The site on this target, a T6SS immunity protein Tdi1 domain-containing protein from Fodinicola feengrottensis, posed a mixed chemical problem. Nonpolar helical side chains lay among charged groups and long loops, and a binder had to cover the greasy surface without stripping water from polar groups it could not satisfy.

Target sequence: MGRVDLTKVFPAEVLARALEAWAWVGIGDREPLFTSLFGDVFFRADDGIWVLDILEGTFSLGWDSAAALKAEVDTPEGADRYLLAGLAMAAYEAGIVLGHDEVYGFRVSPVLGGGFDVDNLEAVSLEVLLDFLGQIHEQLHDLPPGTRISGITIKP

Starting two-helix minibinder: QTLFQNLTPEERRVFMKFLNEMFRAYRELRRALENGESADSIEFDLERLFEELQEFLDEIARRRARQ

This is the structural model for those sequences.
Amino acid sequence: MGRVDLTKVFPAEVLARALEAWAWVGIGDREPLFTSLFGDVFFRADDGIWVLDILEGTFSLGWDSAAALKAEVDTPEGADRYLLAGLAMAAYEAGIVLGHDEVYGFRVSPVLGGGFDVDNLEAVSLEVLLDFLGQIHEQLHDLPPGTRISGITIKP
Amino acid sequence: QTLFQNLTPEERRVFMKFLNEMFRAYRELRRALENGESADSIEFDLERLFEELQEFLDEIARRRARQ
């Protein structure tokens, strides 16, 4: 049985384009390293490893070092929690093949009630997924209570 | 921390439907543009979805202002 890699590395220019819509979270000059198979992006910084959670639309320090990250995701529980290893294995077994530029997208976001199951997955372009979600989360993350929403727009 | 946290379960279902339809239209738009194909009907559908979502969000806002 072949090894299932739980992360992907994309060309720097692909990640730079995909992350343009996420500048508002304050990525700064942190260096993208790799993604989960589901499009979460991991960054190196002086203070450790930062994670862009694209479903929640959050950007936060996850670990004090690359070694700490590795130690955690080398456990079955850590791999499942942070890289969705169980779902990734199920997708692989179901034959959902990712192209070099693709990740697994959720047909219905788990944040909005979608399930963590293979029937809720499809292969999607990393760049398209991150661009879309970045634009959506930017428009929704800081709306004051009771504020009239002036419109949602998505531009390629 | 956002609009999502303040929606009722019913409102979340409707919002989810809009986001899913918008994402599918956006994927097709990006694919059409990358392939040099016409995107006019896709752009029209996306504009209509934005308008419908805006109307839905405006209704929620009006309801909350009265309560």

All structures and binding outcomes here were predictions, with no measurements behind them. Each round altered the best design so far, the baseline, and only improvements were carried forward. Substitutions were always in the binder; residues numbered above 100 belonged to the target.

Round 1 tested Y26I+D58E. In helix 1, Y26 lay against V128, F132 and I154 to P156, hydrogen bonding to D131 and the K155 backbone; in helix 2, D58 grazed R148 and I149. When the pair was introduced, predicted binding weakened greatly. The variant could not be placed reliably, plausibly because isoleucine lacked tyrosine's ring and hydroxyl, although Y26I was not tested alone.

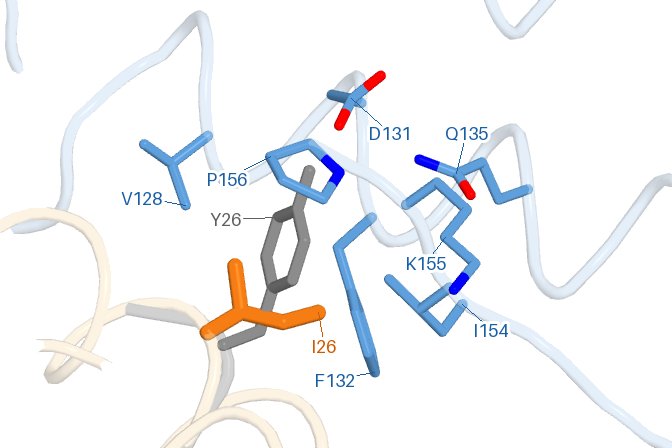
Y26I overlaid on the baseline pose near D131, F132 and K155, with the old side chain gray, the new orange and target residues blue. Dashes in these pictures mark polar contacts in a single prediction; some don't hold up in repeat predictions, and the text doesn't count them.

Round 2 made F50E+D58N in helix 2, where F50 rested on T153 and I154 and D58 skimmed R148 and I149. The pair likely won on binding by a wide margin and became the baseline. E50 touched I152 and T153, and backbone hydrogen bonds appeared from E50 to I154, N58 to I149 and N20 to R107. Satisfying loop backbone probably helped.

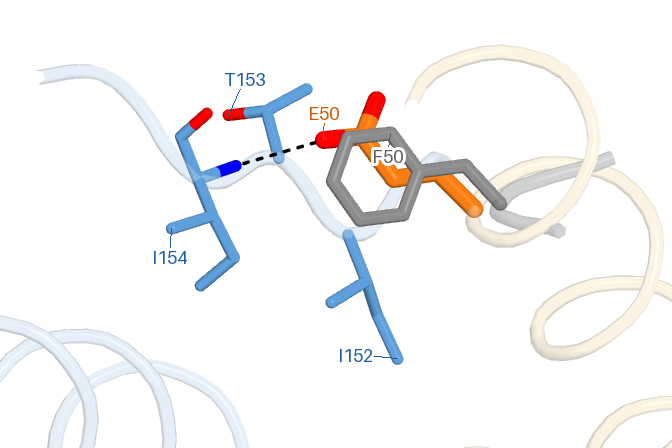
F50E beside I152, T153 and I154.

Round 3 tried F15I+N58D. F15 in helix 1 touched L112 and L140, while N58 bonded to I149. The substitutions rendered the binder neither more nor less potent in predicted binding. Both new residues made only glancing contact and Q54 lost its S150 bond, but R24 gained a possibly compensating salt bridge to E122.

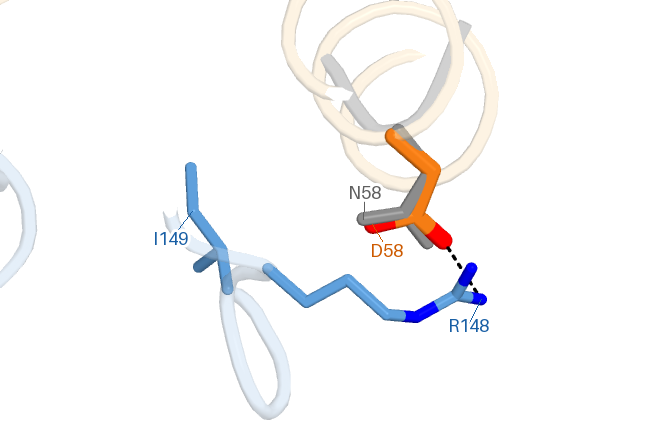
N58D beside R148 and I149.

Round 4 introduced N20R+L53V. N20 in helix 1 bonded to the R107 backbone, and L53 in helix 2 leaned on I152. This form was predicted to grip far less tightly. No dependable complex emerged; arginine may have been too long, or valine too short.

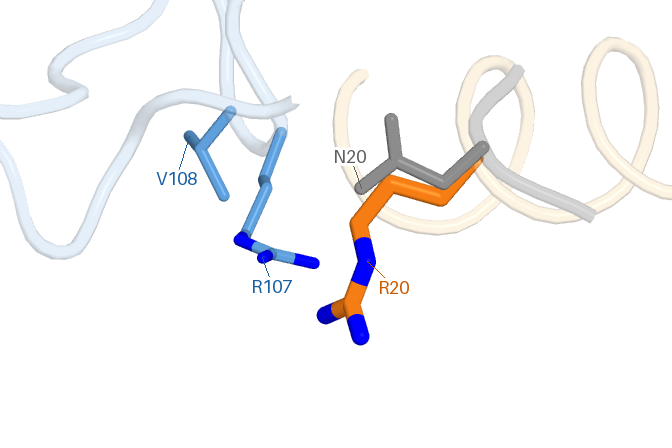
N20R beside R107 and V108.

Round 5 tested L3F+Q54V. L3, in the N-terminal loop, brushed L143; Q54 in helix 2 bonded to the I149 and S150 backbone. With both introduced, predicted binding improved, giving a new baseline. F3 reached L140, and V54 settled on I149, G151 and I152. Added nonpolar packing apparently outweighed the lost hydrogen bonds.

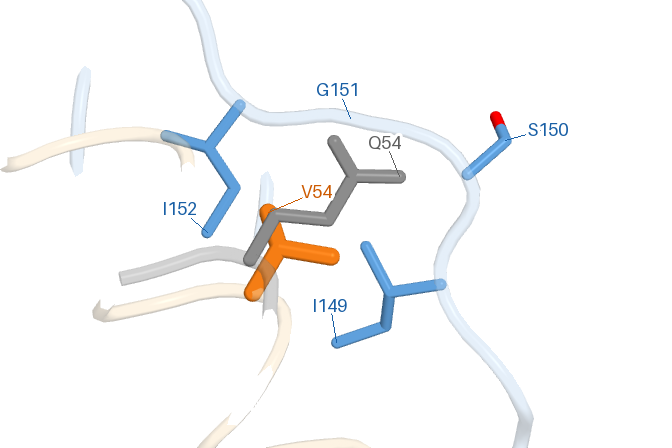
Q54V beside I149, S150, G151 and I152.

Round 6 made V54F+N58Y, replacing that valine and the asparagine that touched R148 and bonded to I149. The pair likely lost on binding. F54 traded I152 for S150, Y58 found no steady partner, and A61 left G146, although L57 gained I152. Two rings may have crowded this loop.

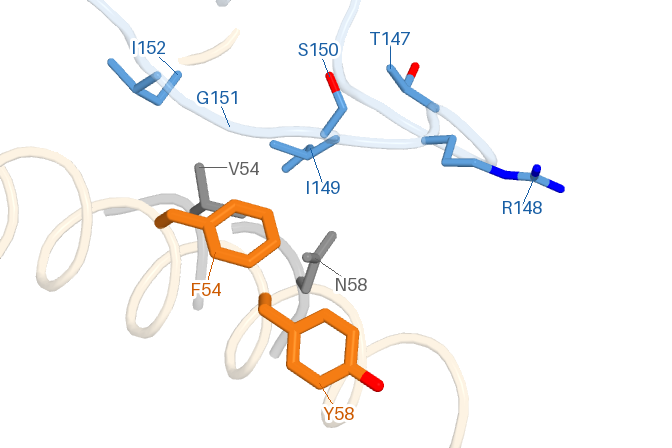
V54F and N58Y along target residues T147 to I152.

Round 7 tried F3N+L19Q, where F3 touched L140 and L19, in helix 1, touched I136. This left the binder's computed potency about the same, and the baseline stood. N3 met L143, Q19 spanned F132, L133 and I136, and new contacts elsewhere, including an R12 salt bridge to target E56, perhaps offset the lost hydrophobicity.

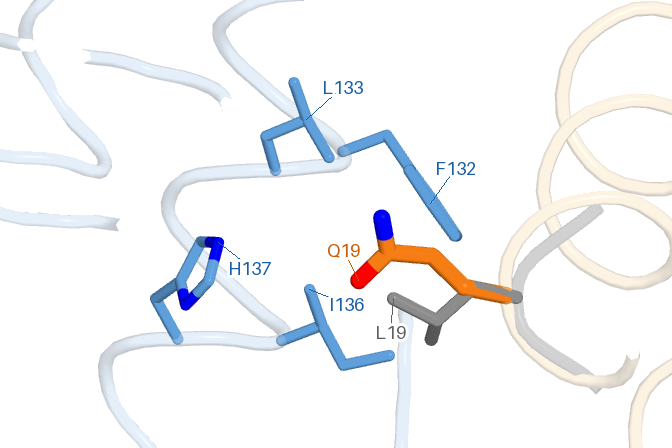
L19Q among F132, L133, I136 and H137.

Round 8 introduced Q5I+F23Y. Loop residue Q5 scarcely reached target E56, while F23 in helix 1 nestled among V124, V128, L129 and F132. This form was expected to grip less tightly. I5 had no stable contact, Y23 lost both valines, and F4 replaced F3 on L140. The added hydroxyl probably suited the nonpolar patch poorly.

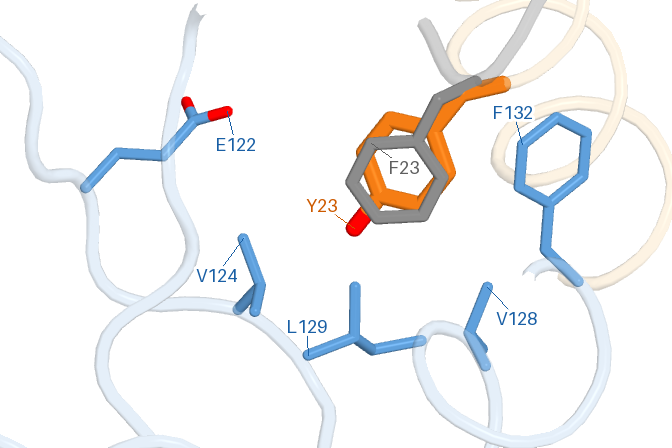
F23Y among V124, V128, L129 and F132.

Round 9 tested F15L+K17Y in helix 1, where F15 contacted L140 and K17 contacted L112. Predicted binding was essentially unchanged, so neither was kept. L15 shifted to L112, Y17 had no lasting partner, and M16 lost S109. F4 picked up L140, perhaps covering for the missing ring.

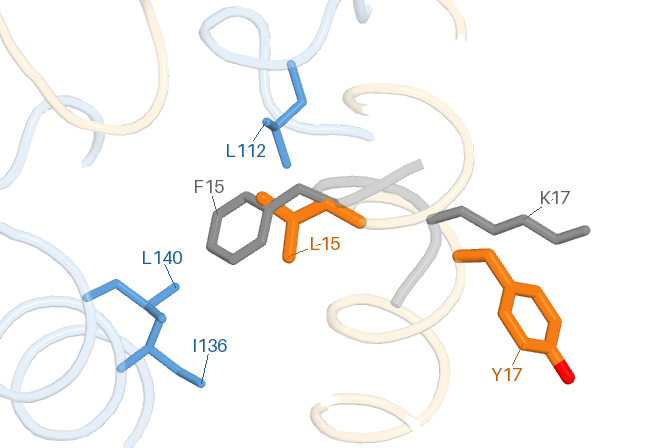
F15L and K17Y with L112, I136 and L140.

Round 10 made F4W+F23L. Loop residue F4 only grazed target E56 and V111; F23 occupied its nonpolar patch. Against the baseline, the pair likely lost on binding. W4 engaged target E56, V111, L112 and H137, but L23 retained only F132, suggesting that extra loop contact could not repay an underfilled patch.

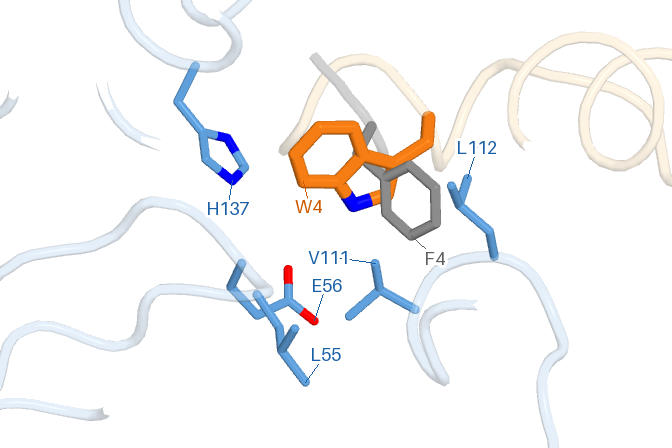
F4W with target residues E56, V111, L112 and H137.

Round 11 tried R12K+M16D in helix 1. R12 touched V111, and M16 lay across S109, V111 and L112. The pair rendered the binder more potent in predicted binding and entered the baseline. K12 moved to L112, and D16 met V108 and L112 while bonding to the S109 backbone; R30 lost P156. The new bond was a plausible cause, though neither substitution was isolated.

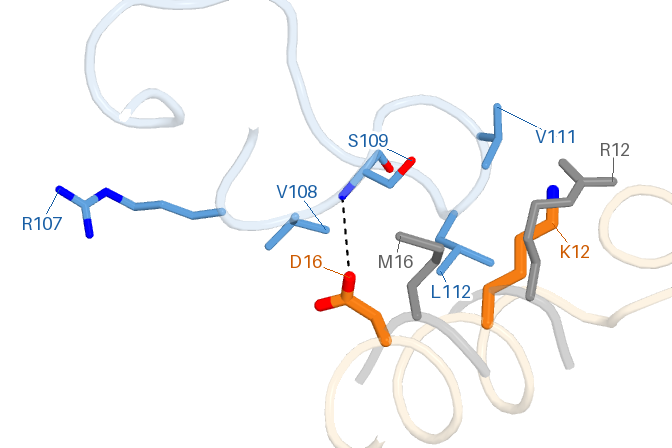
M16D and R12K beside V108, S109, V111 and L112.

Round 12 introduced E50I+L57W in helix 2. E50 touched I152 and T153 and bonded to I154; L57 rested on I149. The modelled grip loosened. W57 added L143 and a T147 backbone bond, but I50 lacked the bond to I154 and L53 left I152. Those losses may have outweighed the gains.

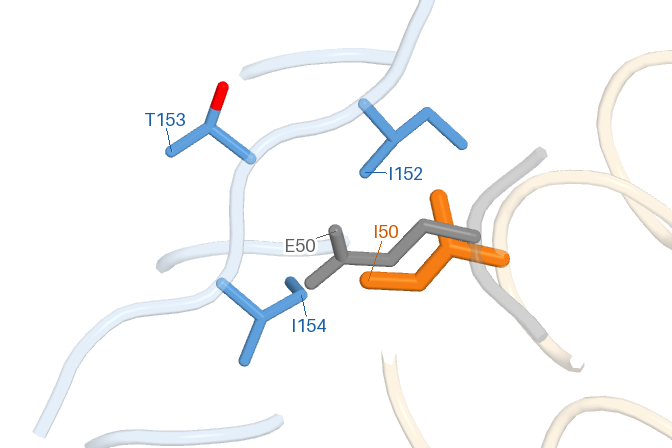
E50I beside I152, T153 and I154.

Round 13 tested K12L+L33W at opposite ends of helix 1, where K12 touched L112 and L33 touched P156. When these were introduced, predicted binding weakened. Both positions kept their partners, so the contacts offered no explanation.

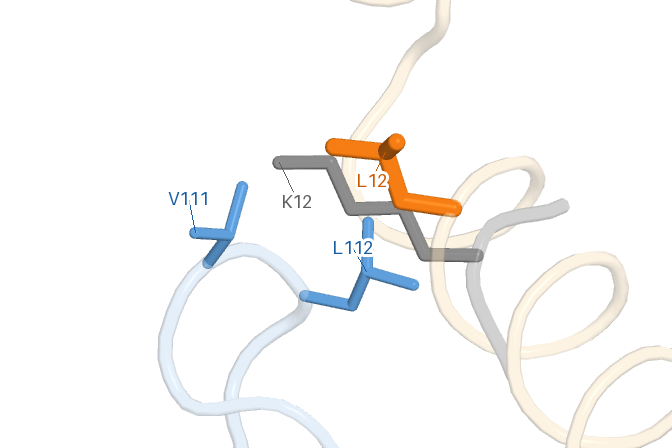
K12L beside V111 and L112.

Round 14 made D16L+N58Y, replacing residues bonded to the backbone of S109 and I149, respectively. The pair likely lost to the baseline on binding. L16 still touched V108 and L112, and Y58 touched R148, but both bonds vanished and V54 lost I149. Packing alone seemed a poor replacement here.

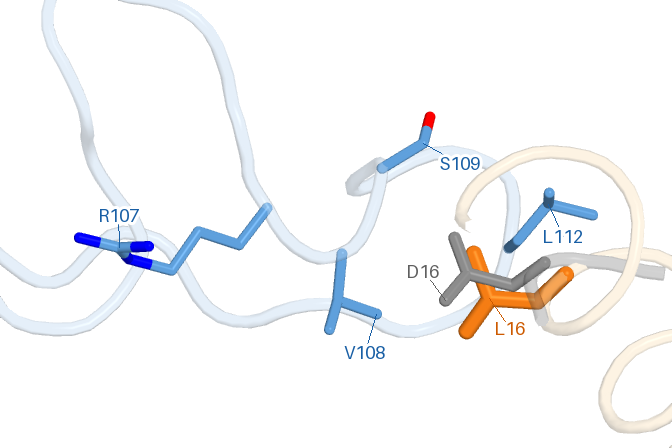
D16L beside R107, V108, S109 and L112.

Round 15 tried F4Y+M22F. F4 by then lay against L112, H137 and L140, and M22 in helix 1 against F132. The substitutions made the binder less potent by prediction. F22 added I154, while Y4 hydrogen bonded to H137 but abandoned both leucines, possibly a costly exchange.

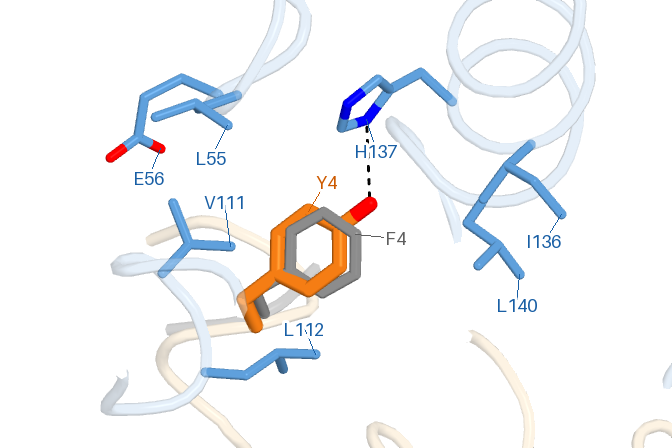
F4Y near L112, H137 and L140.

Round 16 introduced F23L+N58R, with F23 in its nonpolar patch and N58 against R148 and I149. This form was computed to hold the target less tightly. L23 again kept only F132; R58 preserved the I149 bond but brought positive charge near R148. Lost packing, repulsion or both could have been responsible.

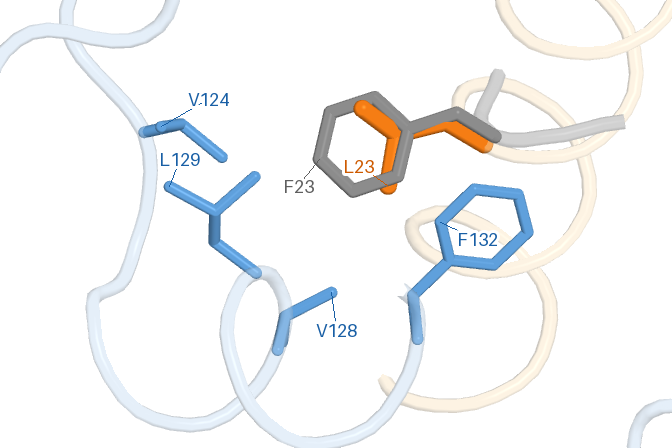
F23L among V124, V128, L129 and F132.

Round 17 tested K12E+Y26P. K12 touched L112, and Y26 bridged the target helix and tail, bonding to D131 and K155. Predicted binding weakened sharply, and no trustworthy pose remained. Proline probably disrupted helix 1 besides removing the ring, though K12E may have contributed.

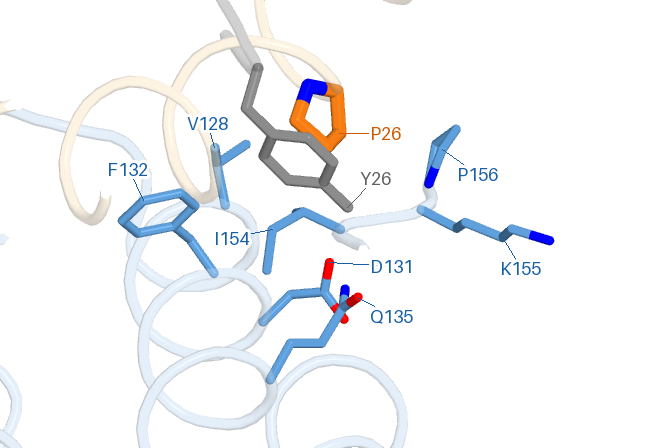
Y26P overlaid on the baseline pose near D131, F132 and K155.

The best design carried L3F+R12K+M16D+F50E+Q54V+D58N and was predicted to bind far better than the start, with a confidently modelled interface.

Final sequence: QTFFQNLTPEEKRVFDKFLNEMFRAYRELRRALENGESADSIEFDLERLEEELVEFLNEIARRRARQ

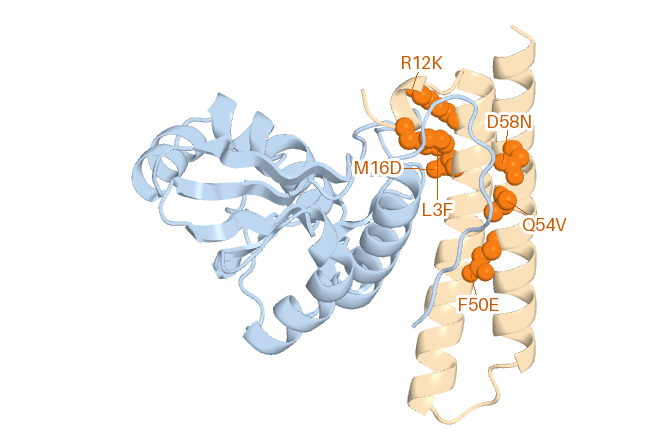
The final complex, with the target pale blue, the binder pale orange and side chains differing from the start as orange spheres.

Because substitutions came in pairs, preferences at single positions remained inferences. The predictions favored an aromatic center on binder helix 1: F23 on V124, V128, L129 and F132, and Y26 linking D131 to the target tail, flanked by salt bridges from R27 and R30. Along the target loops, they favored backbone hydrogen bonding by polar D16, N20, E50 and N58, with aliphatic L53, V54 and L57 covering I149 and I152. F3, F4 and F15 covered the region around L112 and L140, although positions 3, 15, 17 and 19 tolerated change, and aspartate at 58 appeared in a tie. The predictions disfavored designs that replaced Y26, shrank F23, added a hydroxyl to F4 or F23, or exchanged the backbone-bonding residues for bulky or greasy ones.